# Mutating a nanobody against a Marinobacterium CopC domain-containing protein

The target, a CopC domain-containing protein from Marinobacterium: MKTLKSIIAAGLIALSAPAIAHTDMMESHPMDGAMMMEPVKNVEMTFGMDVRLVNVRVIDSSNKPVSIGFSPMTEPAKNFSVPMPMLKPDTYKVDWTAMGEDGHKMTGSFQFMQH

The starting nanobody: QVQLVESGGGLVQAGGSLRLSCTASGRTVSIKTAAWFRQAPGKEREFLATVNWNSGSTYYMDSVKGRFTISRDKGKNTVYLQMDSLKPEDTAVYYCTAFLYGPNSRFYWGQGTQVTVSS

Computed backbone of the complex, before any changes:
């Protein structure tokens, strides 16, 4: 049972911070449910194990995709930083897909508000 | 199903105070973050303050820092905005928002409560 897991000039709080489908094995910045008042320049993801991050999609509150320069890395890592374009004030959902070294596929998502 | 309901708005003289409340209701929900925004006629919605639910950490925009206080009561699923030293410029519809975990985790918004500050 149960759920639960970041820089701001102009005095915003990067409040930290739990989801579904293996998200407990991943921490993000922005955290799931974060309200960001400074421009989010990168989305950072940290996994509990080495993975290959094979896909990342970002969509806005109108379900319109945000163009990002994501390219899958071939080498496993625990930490990933995905550059963002300038995000207008909106709510964004990040959908990710990762592959464990054993070939096990993992998916998840997190959301944040950019203001 | 899940709702945020604001209350506590009204008419107040300049220099006065109001306390806004925003309660999350519905089936079992858990609040992660909560915030207050406002929107004056003809203006864009303005962020005011936010609180992290678990830690209680807060942040304020400069325009309200020192005059407004955000707080929460975890047992009541309620976030508050204490507004002191009100000015006519504070006249707006005030909205709460919160990220709620539940069957449909996302940001929810209240319907708004009017605050009018007379000079």
């Amino acid at each position: 049972m149960k759920t639960l897991k970041s820089i701001i000039a102009a005095g915003l709080i990067a409040l930290s911070a739990p989801a579904i489908a293996h998200t407990d094995m991943m921490e993000s910045h922005p955290m799931d449910g974060a309200m960001m008042m400074e421009p989010v320049k990168n989305v950072e993801m940290t996994f509990g194990m080495d993975v290959r991050l094979v896909n990342v999609r970002v969509i806005d509150s109108s379900n319109k995709p945000v163009s990002i320069g994501f390219s899958p890395m071939t080498e496993p890592a625990k930490n990933f930083s995905v550059p963002m374009p300038m995000l207008k004030p909106d709510t964004y959902k990040v959908d990710w897909t990762a592959m464990g070294e054993d070939g096990h596929k993992m998916t998840g998502s997190f959301q944040f508000m950019q203001h | 199903q899940v709702q945020l309901v604001e209350s506590g708005g009204g008419l107040v003289q300049a220099g006065g105070s109001l306390r806004l409340s925003c309660t999350a209701s519905g089936r079992t929900v858990s609040i992660k973050t909560a915030a207050w925004f406002r929107q004056a006629p003809g203006k864009e919605r303005e962020f005011l303050a936010t609180v992290n639910w678990n830690s209680g950490s807060t942040y304020y925009m400069d325009s309200v820092k020192g005059r407004f206080t955000i707080s929460r009561d975890k047992g009541k699923n309620t976030v508050y905005l204490q507004m002191d030293s009100l000015k006519p410029e504070d006249t707006a519809v005030y909205y709460c928002t919160a990220f709620l975990y539940g069957p449909n985790s996302r940001f929810y918004w209240g319907q708004g409560t009017q605050v009018t500050v007379s000079s």

The site comprises a methionine-rich target loop from Met31 to Met37, the strand residues Thr91, Gln111, Phe112 and Met113, and the terminal His115. The nanobody's CDR1 meets the loop, its CDR3 spans loop and strands, and its framework residues Phe37 and Phe47 lie against target His115. Numbering runs sequentially along each chain rather than following an antibody scheme.

All structures and effects on binding described here come from computation, not experiment. Each step mutates the running best, initially the starting nanobody, and is compared with it.

Step 1. Ala35 to Gly in CDR1, with Phe99 to Leu in CDR3, is predicted to weaken binding. Ala35 rests on target Met35, and Phe99 covers target Asp32, Gly33 and Gln111. Both mutations remove nonpolar surface, which may loosen the fit, but the variant cannot be placed reliably on the target. Neither is kept.

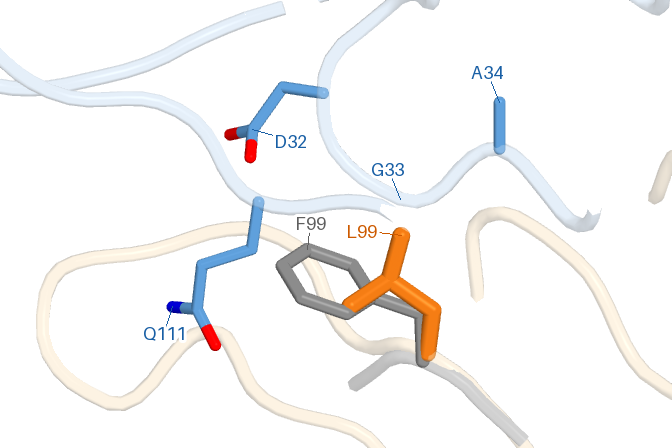
Phe99 to Leu, overlaid on the earlier pose, with the old side chain gray, the new one orange, and target Asp32, Gly33, Ala34 and Gln111 blue. In every panel, a dashed line is a polar contact in that particular model; only those that persist from model to model count as bonds in the text.

Step 2. With Ala98 to Leu and Phe107 to Ile, both in CDR3, predicted affinity is far lower. Ala98 has no stable target contact, whereas Phe107 touches target Gly33, Met35, Thr91, Phe112 and Met113. A branched isoleucine probably cannot bridge loop and strands as a flat ring does, though the larger Leu98 may also interfere. No dependable pose emerges, and the starting design stays.

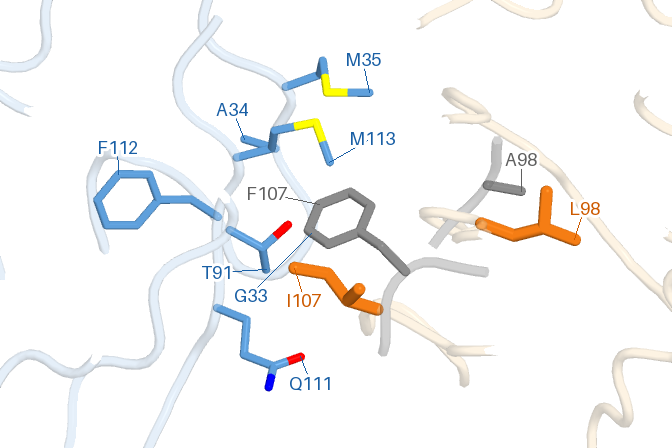
Phe107 to Ile and Ala98 to Leu, with target Gly33, Met35, Thr91 and Met113.

Step 3. Asn52 to Tyr in CDR2 is predicted to strengthen binding. The asparagine makes no lasting contact, but the tyrosine lies against target Met31 and Ala34 and hydrogen-bonds to the backbone of target Met35. Binder Thr33 also gains packing against that methionine. Tyrosine seems to supply the reach this position needs, with a ring for nonpolar neighbours and a hydroxyl for polar ones. This variant becomes the running best.

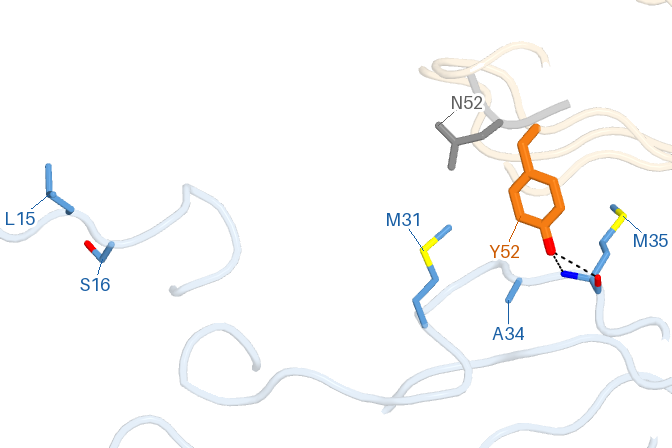
Asn52 to Tyr, with target Met31, Ala34 and Met35.

Step 4. The variant with Thr97 to Ala in CDR3 is predicted to bind worse and is dropped. Threonine grazes target Met35 and Met113, while alanine grazes only the first. Binder Thr33 also loses its packing on target Met35, and binder Tyr52 its hydrogen bond, suggesting that a lightly contacting residue can support contacts elsewhere.

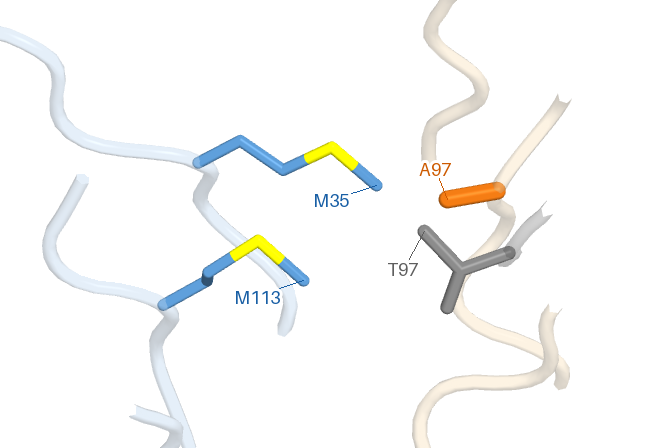
Thr97 to Ala, with target Met35 and Met113.

Step 5. Phe99 to Tyr and Phe107 to Arg give a design expected to be a much weaker binder. Both CDR3 rings lie against target Gly33 and Gln111, and their replacements have no trustworthy modelled position. Arginine would bring a charge among the target's methionines, a plausible penalty that cannot be separated from the effect of tyrosine's added hydroxyl. Both phenylalanines stay.

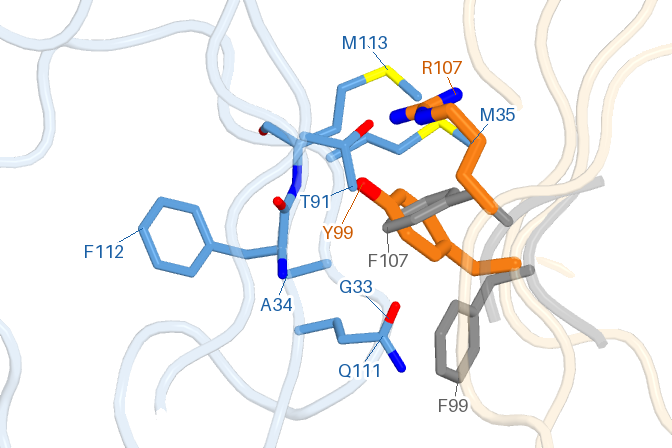
Phe107 to Arg and Phe99 to Tyr, overlaid on the earlier pose, with target Gly33, Met35, Gln111 and Met113.

Step 6. Arg106 to Glu with Phe107 to Trp, both in CDR3, is predicted to weaken binding greatly. Arg106 only brushes target Gln111, while Phe107 is closely surrounded. Tryptophan may be too bulky for that space despite being aromatic, or the neighbouring charge reversal may hurt. The pose is too uncertain to tell, and the pair is discarded.

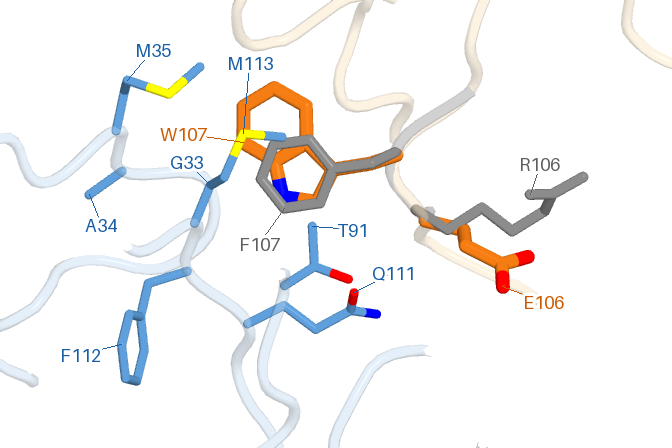
Phe107 to Trp and Arg106 to Glu, with target Met35, Thr91, Gln111 and Met113.

Step 7. After Ala35 to Pro and Phe107 to Leu, predicted affinity is far lower, so the running best stands. Both original residues touch target Met35, and the variant finds no convincing placement. Proline could distort the binder's backbone, while leucine keeps the hydrophobic character of phenylalanine without its flat face.

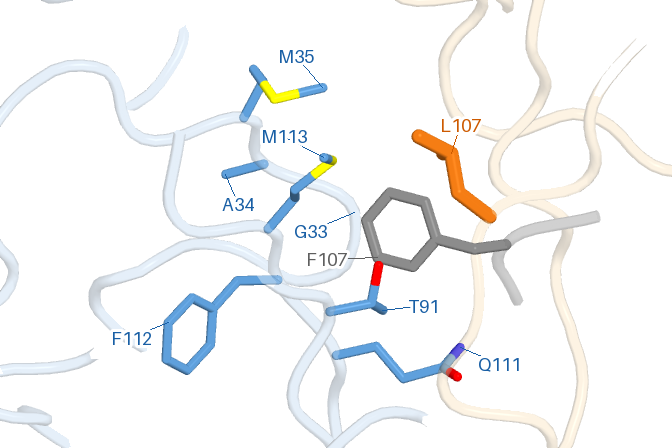
Phe107 to Leu, with target Gly33, Met35, Phe112 and Met113.

Step 8. Combining Thr33 to Ser in CDR1 with Tyr52 to Asp in CDR2 yields a variant predicted to bind far worse. Thr33 hydrogen-bonds to the backbone of target Gly33 and leans on target Met35, while Tyr52 holds the same loop. Losing a methyl group and trading a ring for a charge may undo both grips, although the new contacts cannot be established. Neither mutation is retained.

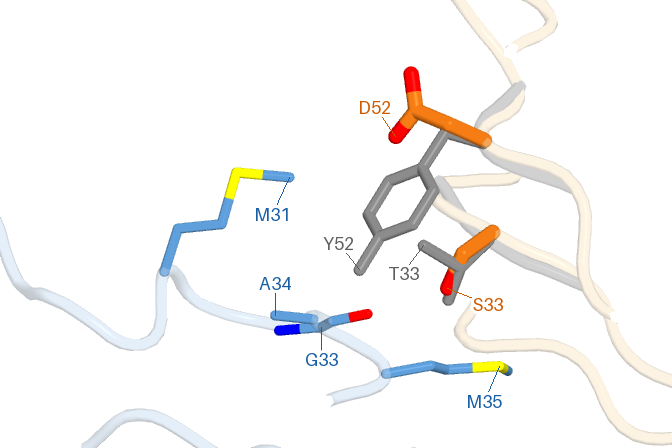
Thr33 to Ser and Tyr52 to Asp, overlaid on the earlier pose, with target Met31, Gly33, Ala34 and Met35.

Step 9. Ser105 to Gly in CDR3 lowers predicted affinity and is set aside. This position hydrogen-bonds to target Gln111 through its backbone, so glycine keeps the bond. However, target Met35 loses its packing with binder Thr33 and its hydrogen bond with binder Tyr52. A more flexible CDR3 may alter how the nanobody sits.

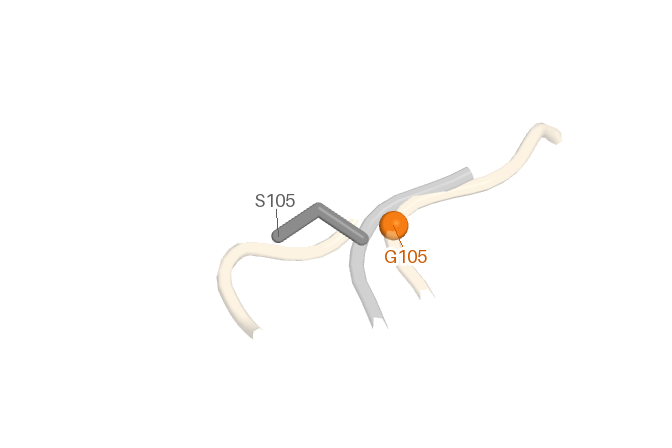
Ser105 to Gly, with no target residue near enough to draw.

Step 10. Tyr59 to Trp in CDR2, with Arg106 to Asn in CDR3, is expected to make a weaker binder. Either ring at position 59 meets target Met37, and either residue at 106 just skims target Gln111. The mutations thus add no new partner, while binder Tyr52 loses its hydrogen bond, which may account for the decline. The running best is unchanged.

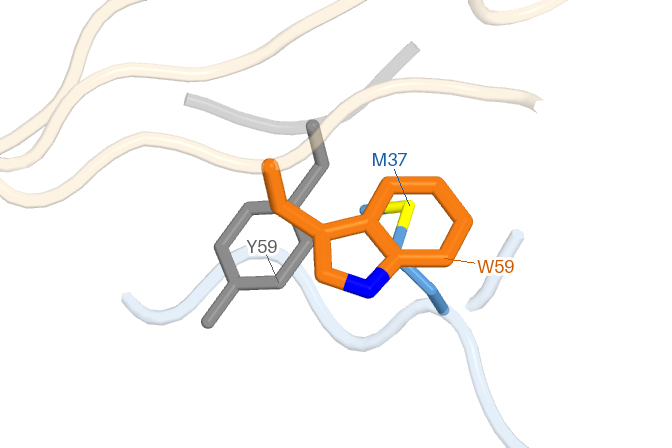
Tyr59 to Trp, with target Met37.

Step 11. Thr33 to Trp is predicted to weaken binding. Tryptophan keeps the hydrogen bond to target Gly33 and packs against target Met35 and Met113, but the nanobody shifts. Binder Glu44 gains salt bridges to target Lys64 and Lys88, and binder Phe47 moves from target Met37 to Pro89. Binder Ala35 and Tyr52 lose their packing on target Met35 and Met31, respectively. The gains apparently do not repay a looser hold on the loop, and threonine stays.

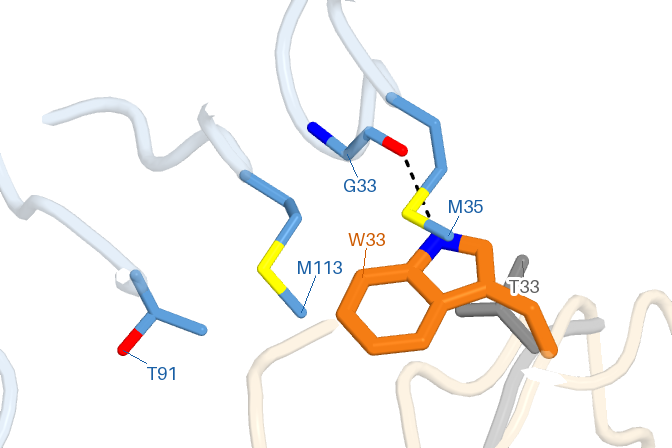
Thr33 to Trp, with the old binder overlaid on the new pose, beside target Gly33, Met35, Thr91 and Met113.

Step 12. With Ser105 to Gln, the nanobody is predicted to bind far worse. Serine's backbone bond to target Gln111 does not explain such sensitivity, and the variant has no reliable pose to inspect. Since glycine also fares worse, the small serine side chain may suit the shape of CDR3. It is retained.

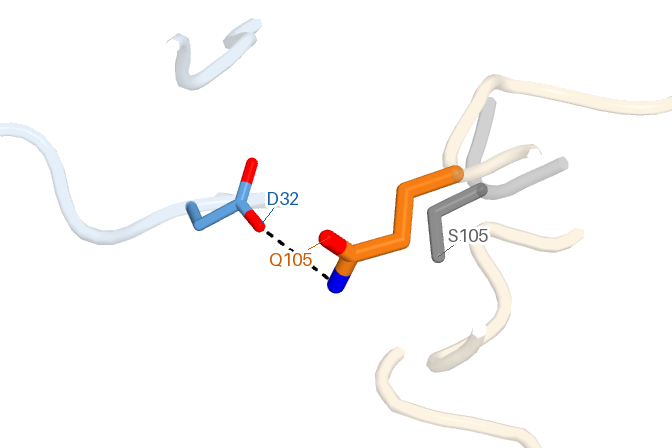
Ser105 to Gln, with target Asp32.

Step 13. Thr33 to Ser and Ala98 to Met together lower predicted affinity sharply and are rejected. Thr33 holds the target loop and Ala98 lightly touches target Met35, but where their replacements sit is unresolved. Each position has changed in an earlier unfavorable pair, so either the lost methyl at 33 or the added bulk at 98 could be responsible.

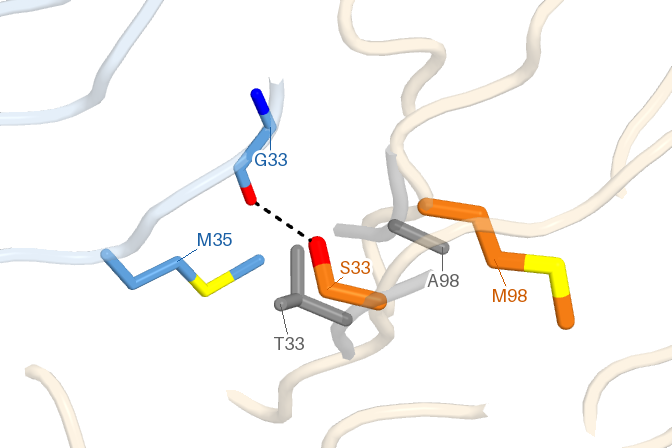
Thr33 to Ser and Ala98 to Met, with target Gly33 and Met35.

Step 14. With Thr28 to Asp in CDR1 and Arg106 to Thr in CDR3, predicted affinity is higher. Position 28 has no stable target contact before or after. At 106, arginine's glancing contact with target Gln111 becomes a hydrogen bond, perhaps because the short threonine is more easily positioned. That bond is a plausible cause, but both mutations also make the binder more negative, and neither is tested alone. Both join the running best.

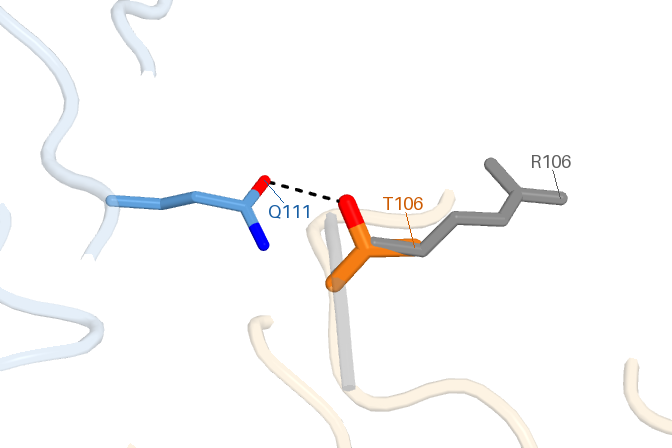
Arg106 to Thr, with target Gln111.

Step 15. Lys32 to Tyr in CDR1, with Tyr101 to Asn in CDR3, is predicted to weaken binding. Lysine lies against target Met31 and Asp32 and hydrogen-bonds to the latter's backbone, whereas the new tyrosine makes no steady contact. Position 101, bonded to target Asp32 in the starting design, now has no steady partner with either residue. Binder Trp109 gains target Met113, but binder Tyr52 loses target Met31. The losses seem to prevail, and the pair is dropped.

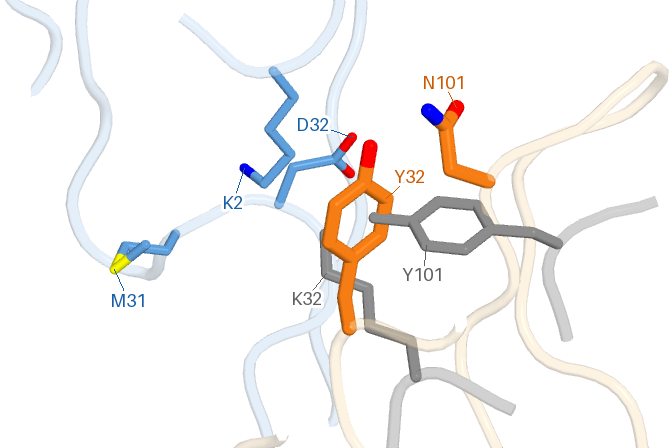
Lys32 to Tyr and Tyr101 to Asn, with target Lys2, Met31 and Asp32.

Step 16. Lys32 to Tyr, paired with Trp53 to Phe in CDR2, gives a design expected to be a stronger binder. Here Tyr32 settles against target Gly33 in place of lysine's contacts. Position 53 has no consistent target contact with either ring, and binder Tyr52 again loses target Met31. These contacts do not clearly explain the gain, but comparison with step 15 shows that the accompanying mutation matters. Both mutations are carried forward.

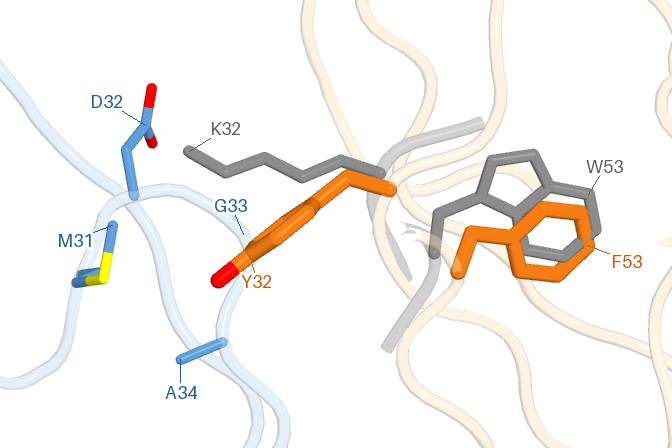
Lys32 to Tyr and Trp53 to Phe, with target Met31, Asp32, Gly33 and Ala34.

Step 17. Phe99 to Asp and Ser105 to Asp make predicted affinity far lower. Both original CDR3 residues contact target Gln111, and the variant cannot be positioned with confidence. It gives up the Phe99 ring and would put negative charge near target Asp32, possibly adding repulsion to lost packing. The running best stands.

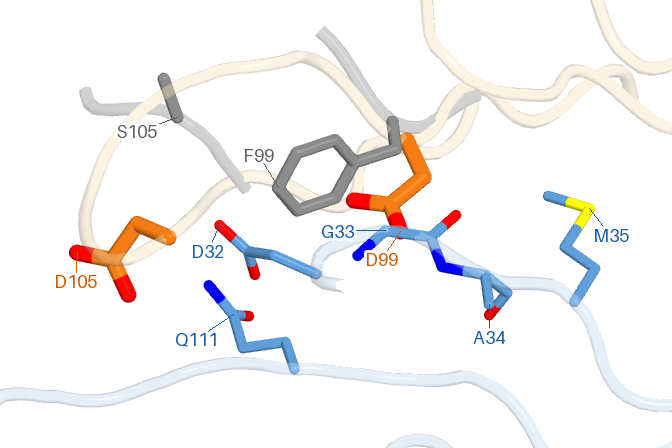
Phe99 to Asp and Ser105 to Asp, overlaid on the earlier pose, with target Asp32, Gly33 and Gln111.

Step 18. The variant with Tyr32 to Arg and Phe99 to Ser is predicted to bind much worse and is not kept. Both rings rest on target Gly33, whose lack of a side chain lets flat groups approach the backbone. Two polar replacements probably forfeit that packing, though no credible pose confirms it.

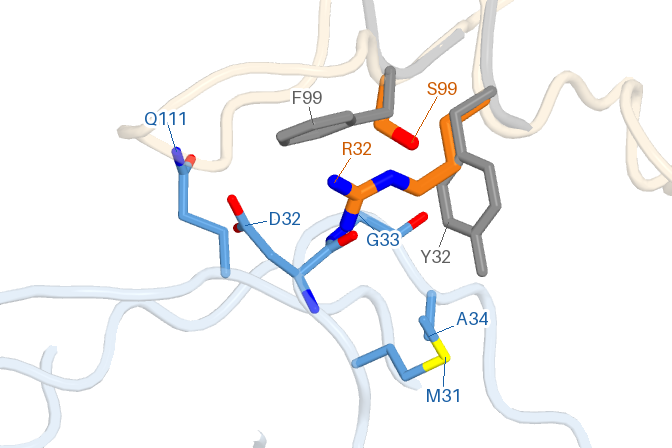
Tyr32 to Arg and Phe99 to Ser, overlaid on the earlier pose, with target Asp32, Gly33 and Gln111.

The best design overall comes from step 16 and carries Thr28 to Asp, Lys32 to Tyr, Asn52 to Tyr, Trp53 to Phe and Arg106 to Thr. Its predicted affinity is far higher than the starting nanobody's, with moderate confidence in the modelled interface.

Its sequence: QVQLVESGGGLVQAGGSLRLSCTASGRDVSIYTAAWFRQAPGKEREFLATVYFNSGSTYYMDSVKGRFTISRDKGKNTVYLQMDSLKPEDTAVYYCTAFLYGPNSTFYWGQGTQVTVSS

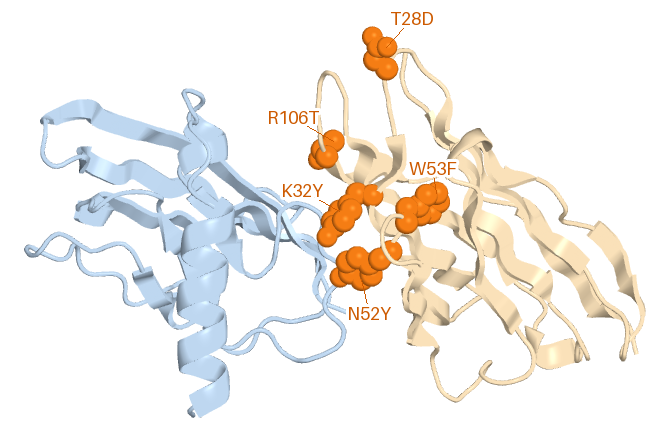
The final complex, with the target pale blue, the binder pale orange and side chains that differ from the start as orange spheres.

The predictions favor a binder that covers the target's methionines and Gly33 with well-fitted nonpolar surface while hydrogen-bonding to the loop backbone and to target Gln111. On the binder, Phe107 and Phe99 bridge loop and strands, Thr33 and Tyr52 grip the loop backbone, and small Ala35 and Thr97 fit against methionines. The binder's Phe37, Phe47 and Tyr59 extend the aromatic cover over target Met37, Met113 and His115, while its short polar Ser105 and Thr106 engage target Gln111.

Tyrosine at 52 is the only gain isolated by a single mutation, and the other retained changes are supported only as pairs. The predictions disfavor tryptophan at 33, alanine at 97, and either removing or enlarging the side chain at 105. They also disfavor every variant that replaces Phe99 or Phe107, though each of those carries a second mutation. Overall, they favor preserving this aromatic core and adding contacts at its edge without shifting the nanobody's hold on the loop.